The starting design is a 118-residue nanobody (VHH) set against a Thoeris anti-defense 2-like domain-containing protein from Caudoviricetes, where it lies mainly across the target's strands. Nothing here was measured: every structure and outcome is a computed prediction.

Target sequence: MKSSYSFEAALEHMKEGGKVSREGWNGKGLTAFITDLHIADHHTQMFVLQSASGYNQWVPSASDLLARDWQLHKIE

Starting nanobody: QVQLQESGGGLVQAGGSLRLSCAASGYPVQNLLVGWYRQAPGKEREFVAAIFLDVLIVYADSVKGRFTISRDNAKNTVYLQMNSLKPEDTAVYYCAAREPLRPDVIYWGQGTQVTVSS

This is the structural model for those sequences.
């Protein structure tokens, strides 16, 4: 059973600690999340794209922001 | 298991430079938040610098402009270039690593001594 969400819903899910993906990524093993880093007195958030080759900074494209095929993964 | 080995410490005169290395094994360093911390005798351990990916680099105010953190993914190693060293930089320097989604798991190296003489 697949649900399809807007980016707004995917963003809120990531802010809650969840991972998201797009149906249009066609099973490439890509997921996106927000890392919430506490380094000494500094608090920083950034988007990360996870792939088979590792983590990279994710900069959403316009297509990503306008997409409605977002899938929300269970928070573990 | 992630294991970290520091090297590059030693004795240096004030104004000098040292380059510390933190070699990681068991996990790709490119997926880790890696930081340097230091502890002088009788003081609490303090943050020095951290790097995550190529875009998140943070320094303690006391070392900004003098220290540079960098990462070499091919060697699975993080470096701390320390320039314009001062006696107050004298400490044991520790490398630490965290996975970004598991903040409660911290891997520590054993430390390397840096001594800056006046």

Residues are numbered sequentially along each chain, not by an antibody scheme. In the binder's CDR1, Gln30 and Asn31 hydrogen-bond to the backbone of target Ser53 and Tyr55, respectively. CDR2 spreads hydrophobic side chains over the strands, with Phe52 on target Leu37, Met46 and Val48, while framework Phe47 covers target Ile39 and Ala40. In CDR3, Pro100 makes a backbone hydrogen bond to target Thr35, and Leu101 rests on target Phe33.

Trial 1 mutates binder asparagine 31 to isoleucine, and predicted affinity falls. The asparagine lies against target Tyr55 and bonds to its backbone, whereas the variant cannot be placed reliably. Isoleucine has no polar side-chain group, so loss of that bond is a plausible cause.

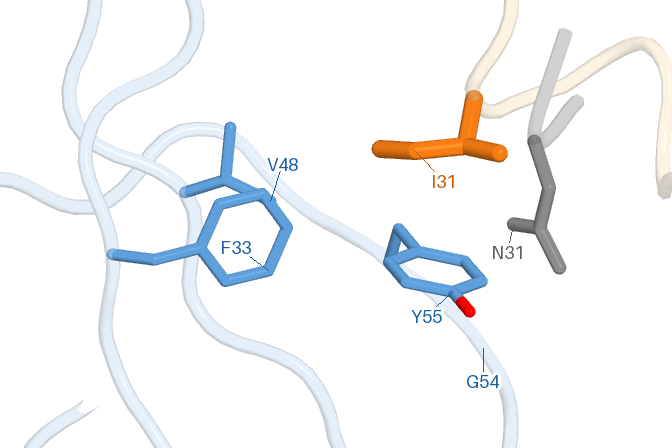
Asparagine 31 to isoleucine, with the old side chain in gray, the new one in orange, and target Phe33, Val48, Gly54 and Tyr55 in blue. In every panel, a dashed line is a polar contact in that particular model; the discussion ignores those that don't recur across predictions.

Trial 2 changes binder proline 100 to serine and is disfavored by the calculation. Proline sits against target Tyr55 while its backbone bonds to Thr35; with serine, the binding geometry is uncertain. A small, polar, more flexible residue may support this part of the loop less well.

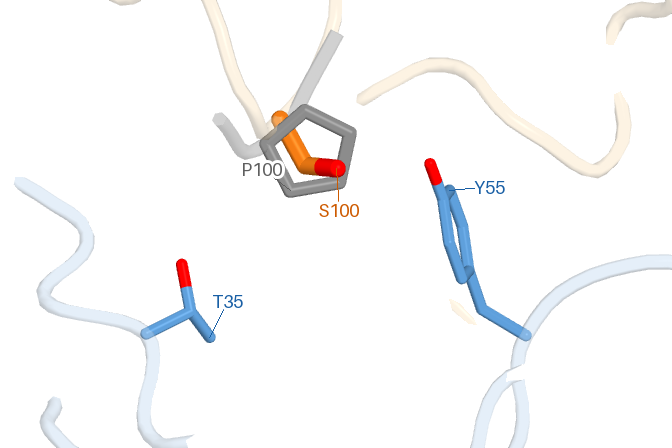
Proline 100 to serine, beside target Thr35 and Tyr55.

In trial 3, binder glutamine 30 to serine leaves predicted affinity about the same. The shorter side chain gives up the hydrogen bond to the target Ser53 backbone and finds no lasting replacement, which suggests that the bond contributes little. The starting design remains the current lead.

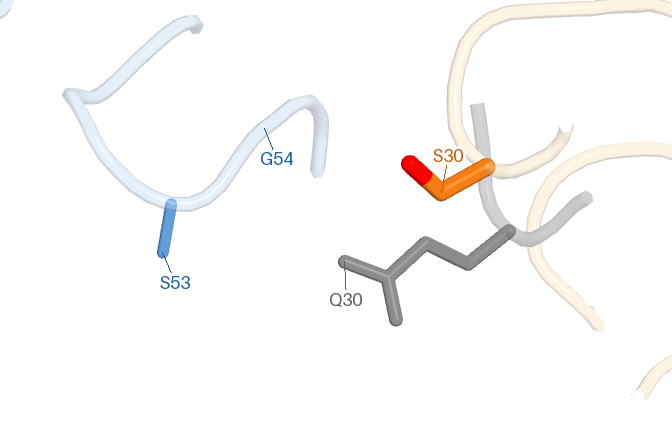
Glutamine 30 to serine, near target Ser53 and Gly54.

Trial 4, binder leucine 101 to tyrosine, is predicted to boost binding. Tyrosine keeps the contact with target Phe33, adds packing against Lys19 and hydrogen-bonds to the Gly17 backbone. Its longer reach toward this target loop may outweigh some packing lost by binder Asn31, Ala50 and Phe52. The variant becomes the current lead.

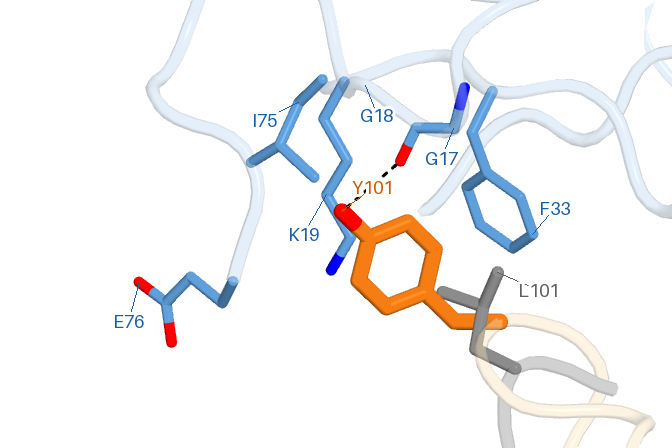
Leucine 101 to tyrosine, with target Gly17, Lys19 and Phe33.

Trial 5 takes binder proline 100 to leucine, and the variant is expected to be a weaker binder. Both residues touch target Phe33 and Tyr55 and bond through their backbone to Thr35, and binder Asn31 and Phe52 even regain some packing. The contacts do not explain the drop.

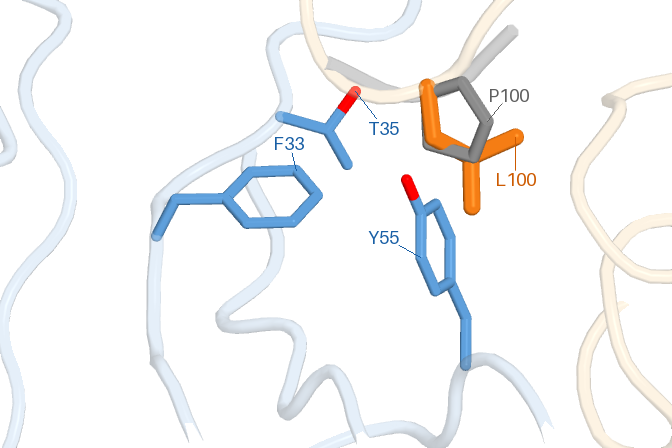
Proline 100 to leucine, among target Phe33, Thr35 and Tyr55.

With binder phenylalanine 52 to tyrosine in trial 6, predicted affinity falls sharply. In the current lead the ring lies on target Met46, but the variant has no dependable placement. The added hydroxyl probably fits poorly in a close, largely nonpolar patch.

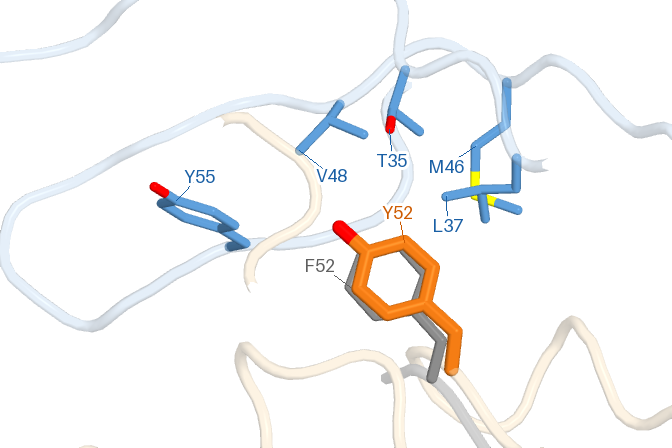
Phenylalanine 52 to tyrosine, facing target Leu37, Met46 and Val48.

Trial 7 combines binder glutamate 99 to histidine with proline 100 to glutamine, and the pair is strongly disfavored by the calculation. In the current lead, Glu99 touches and hydrogen-bonds to target Tyr55, while Pro100 meets target Phe33, Thr35 and Tyr55. No convincing complex emerges for the variant, and the cost cannot be assigned to either mutation alone.

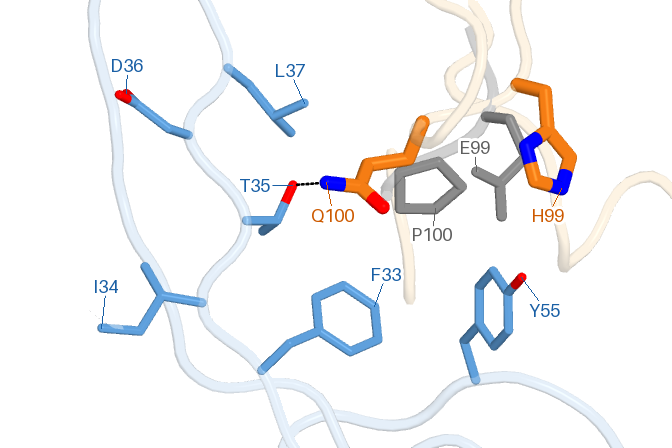
Glutamate 99 to histidine and proline 100 to glutamine, near target Phe33, Thr35 and Tyr55.

Trial 8 pairs binder leucine 53 to tyrosine with proline 100 to leucine and is predicted to diminish binding greatly. Beforehand, Leu53 lies along target Tyr55, Asn56 and Gln57, and the proline also touches Tyr55. The variant's contacts cannot be trusted. Leu100 alone costs less in trial 5, so the bulkier residue at 53 probably adds to the loss, at least in this combination.

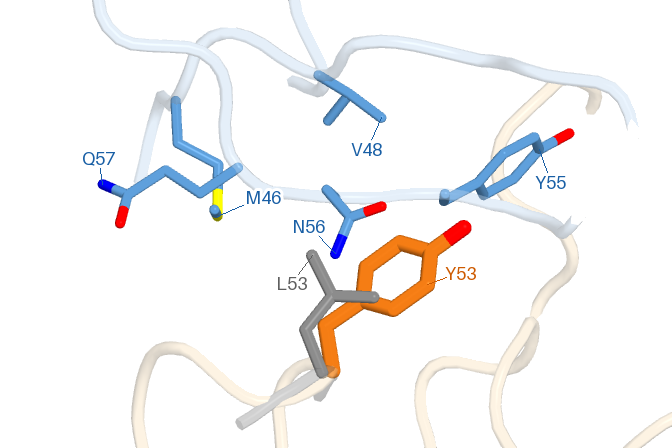
Leucine 53 to tyrosine, with the variant laid onto the earlier design's pose beside target Met46, Tyr55, Asn56 and Gln57.

Trial 9 mutates binder tyrosine 101 to phenylalanine, giving what is expected to be a much weaker binder. Tyrosine packs against target Lys19 and Phe33 and bonds to the Gly17 backbone. Without its hydroxyl, the model settles on no clear arrangement. An aromatic ring here may need that polar tip to seat it.

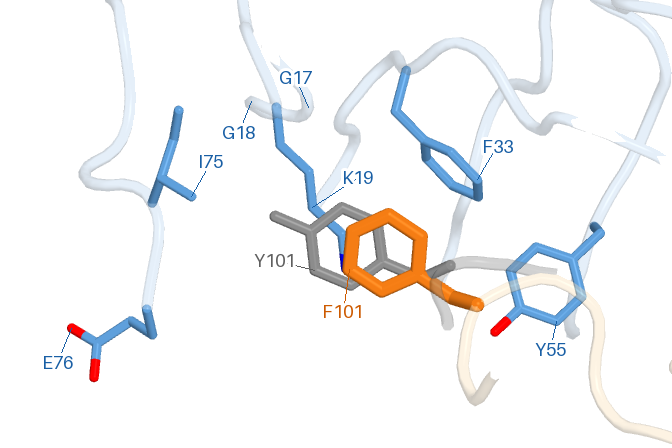
Tyrosine 101 to phenylalanine, next to target Gly17, Lys19 and Phe33.

Trial 10 changes binder leucine 56 to tryptophan, and predicted affinity rises. Where leucine reaches only target Thr44, the broad indole also covers Leu37, His42 and Met46, plausibly burying strand surface that the smaller residue leaves open. Binder Asn31 and Phe52 gain packing too. Trp56 joins Tyr101 in the current lead.

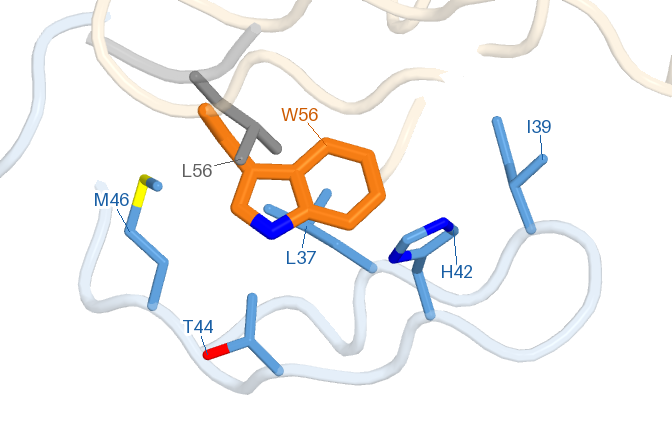
Leucine 56 to tryptophan, over target Leu37, His42, Thr44 and Met46.

In trial 11, binder proline 100 to phenylalanine is predicted to diminish binding. The ring keeps contact with target Thr35 and Tyr55 and adds Phe33, but the backbone bond to Thr35 disappears, as does the bond from binder Glu99 to target Tyr55. Despite some new packing elsewhere, the large side chain may push the loop out of position.

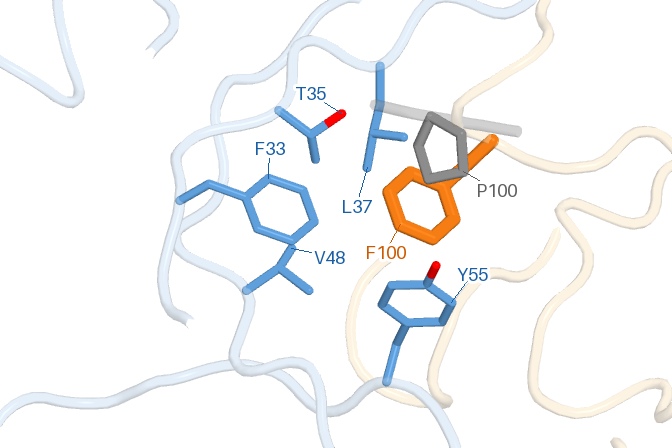
Proline 100 to phenylalanine, with target Phe33, Thr35 and Tyr55.

Trial 12, binder tyrosine 27 to tryptophan, is disfavored by the calculation. Tyrosine only grazes target Tyr55, and tryptophan holds no consistent contact. So small a change at the interface offers little explanation.

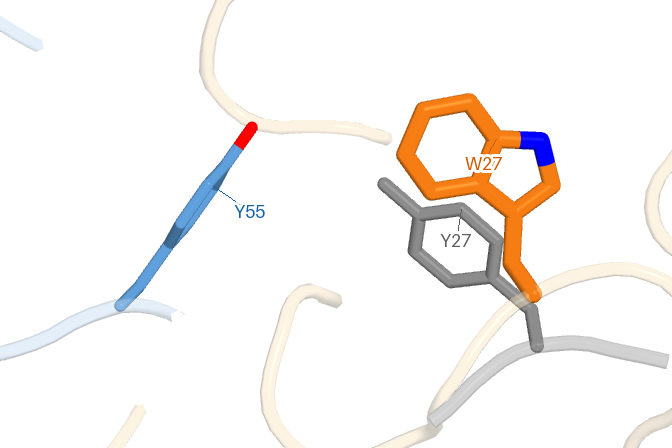
Tyrosine 27 to tryptophan, near target Tyr55.

Trial 13 takes binder asparagine 31 to aspartate, and predicted affinity is essentially unchanged. Aspartate is similar in size and preserves both the packing on target Gly54 and Tyr55 and the bond to the Tyr55 backbone. Shape and a hydrogen-bonding oxygen seem to matter more than charge. The current lead keeps Asn31.

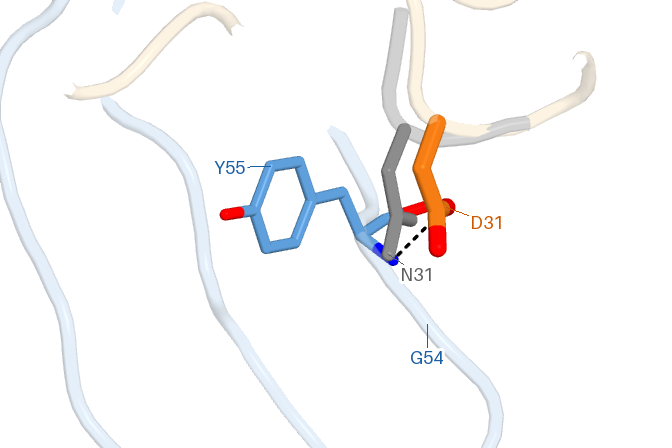
Asparagine 31 to aspartate, beside target Gly54 and Tyr55.

Trial 14 mutates binder phenylalanine 52 to tryptophan, and predicted affinity falls steeply. The indole still meets target Leu37, Met46 and Tyr55 but loses Val48. Binder Glu99 and Pro100 also lose their hydrogen bonds to target Tyr55 and Thr35, suggesting that the larger ring disturbs the seating of CDR3.

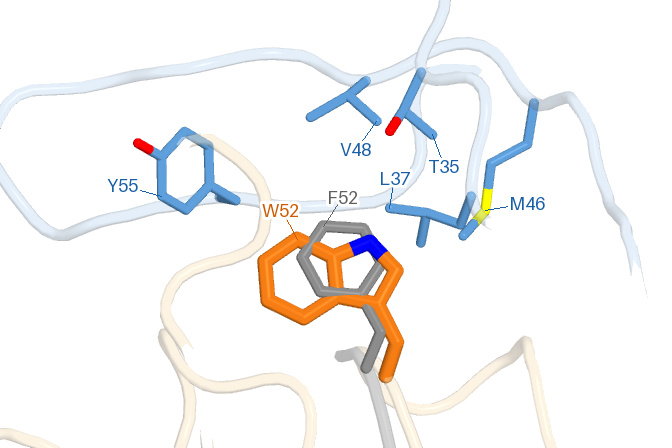
Phenylalanine 52 to tryptophan, among target Leu37, Met46, Val48 and Tyr55.

With binder asparagine 31 to methionine, the trial 15 variant is expected to be a weaker binder. Methionine retains the packing on target Gly54 and Tyr55 without the bond to the Tyr55 backbone, and binder Phe52 and Glu99 shed contacts as well. Together with the isoleucine and aspartate results, this points to a preference for a short polar side chain.

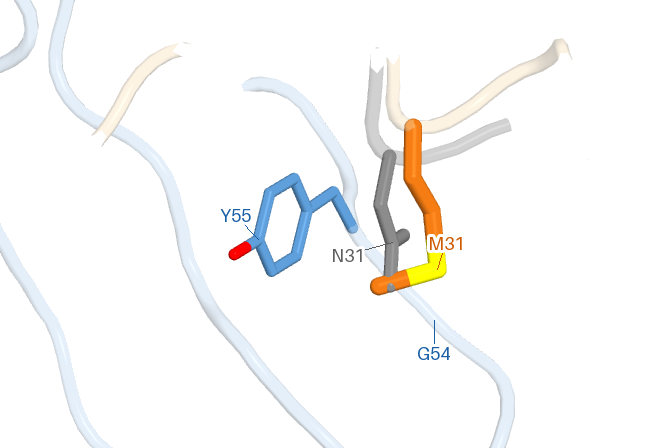
Asparagine 31 to methionine, against target Gly54 and Tyr55.

Trial 16, binder tyrosine 101 to methionine, is roughly neutral in the calculation. Methionine keeps target Phe33 but loses Lys19 and the bond to Gly17, so that bond is not indispensable. A flexible chain may adapt where leucine and phenylalanine cannot, though the contacts do not establish this. Tyr101 stays.

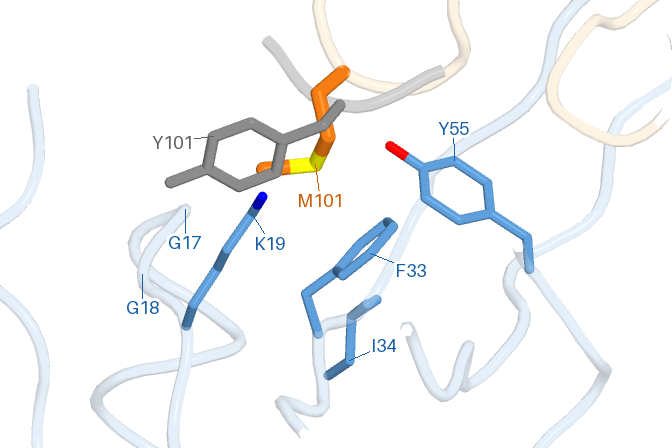
Tyrosine 101 to methionine, near target Gly17, Lys19 and Phe33.

Trial 17 combines binder proline 28 to threonine with proline 100 to valine, and the pair is favored by the calculation. Neither residue at 28 makes a persistent target contact. Valine keeps the backbone bond to target Thr35 and the contact with Tyr55, and trades packing on Thr35 for Phe33 and Leu37, while binder Glu99 lets go of target Tyr55. A compact, branched side chain may suit this hydrophobic spot, but neither mutation is tested alone. Both enter the current lead.

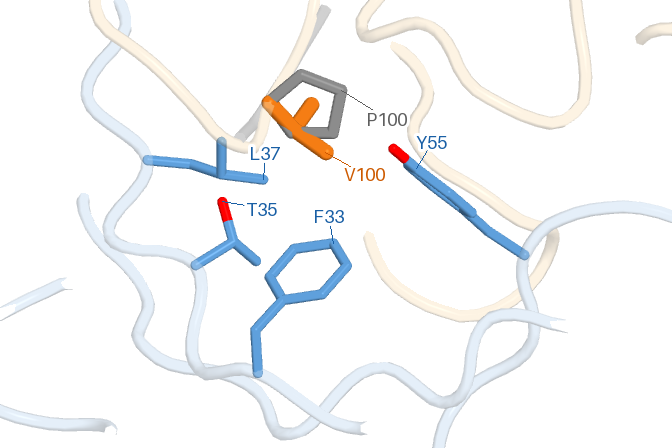
Proline 100 to valine, among target Phe33, Thr35, Leu37 and Tyr55.

Trial 18 pairs binder asparagine 31 to tyrosine with leucine 53 to phenylalanine and is predicted to diminish binding markedly. Tyr31 bonds to the backbone of target Ser53 instead of Tyr55. Phe53 keeps target Tyr55 and Asn56 and adds Met46 and Gln57, yet binder Gln30 and Val100 lose contacts with target Tyr55, and binder Phe52 leaves target Val48. The larger rings may crowd the area, though their separate effects are unknown.

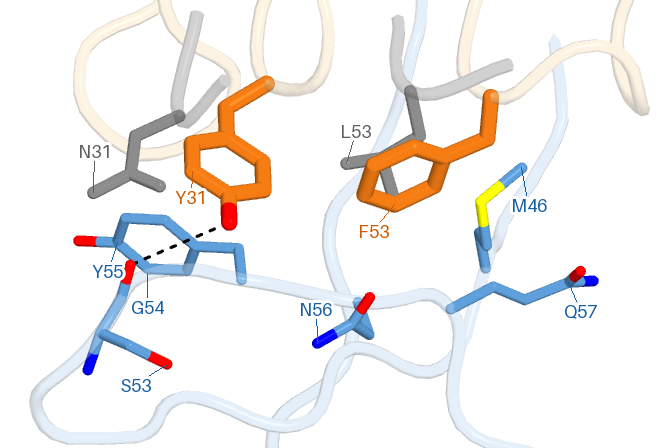
Asparagine 31 to tyrosine and leucine 53 to phenylalanine, around target Met46, Ser53, Tyr55 and Gln57.

The best design overall comes from trial 17 and carries proline 28 to threonine, leucine 56 to tryptophan, proline 100 to valine and leucine 101 to tyrosine. It is expected to be a much stronger binder than the starting design, and its interface is modelled with moderate confidence.

Final nanobody: QVQLQESGGGLVQAGGSLRLSCAASGYTVQNLLVGWYRQAPGKEREFVAAIFLDVWIVYADSVKGRFTISRDNAKNTVYLQMNSLKPEDTAVYYCAAREVYRPDVIYWGQGTQVTVSS

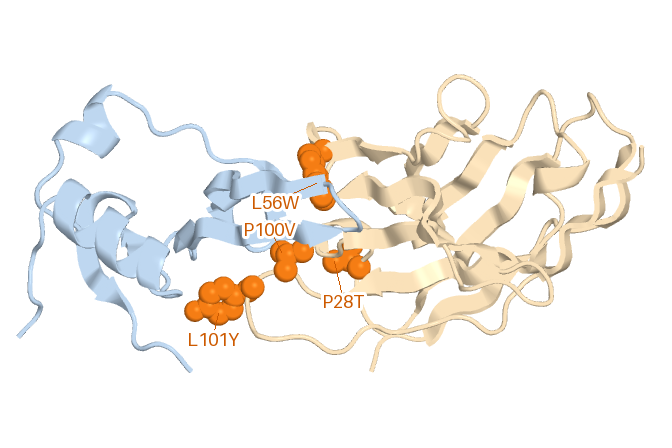
The final complex, with the target in pale blue, the binder in pale orange and the side chains that differ from the start as orange spheres.

Against this target, the predictions favor closely fitted hydrophobic cover of the strands, edged by hydrogen bonds to the target's backbone. In CDR2 they favor phenylalanine at 52, on target Leu37, Met46 and Val48, and a broad tryptophan at 56, spanning target Leu37, His42 and Thr44. Binder position 31 does best with asparagine or aspartate bonding to the target Tyr55 backbone. In CDR3, the preference at 100 is for a compact nonpolar residue that keeps the backbone bond to target Thr35: proline, or valine as tested alongside Thr28. At 101, tyrosine or methionine serves against target Phe33.

The calculations argue against tyrosine or tryptophan at binder position 52, hydrophobic replacements at 31, tryptophan at 27, phenylalanine at 101, and serine, leucine or phenylalanine at 100. Aromatic residues at 53 also fare poorly, though they are seen only in paired mutations, so leucine is the better-supported choice there.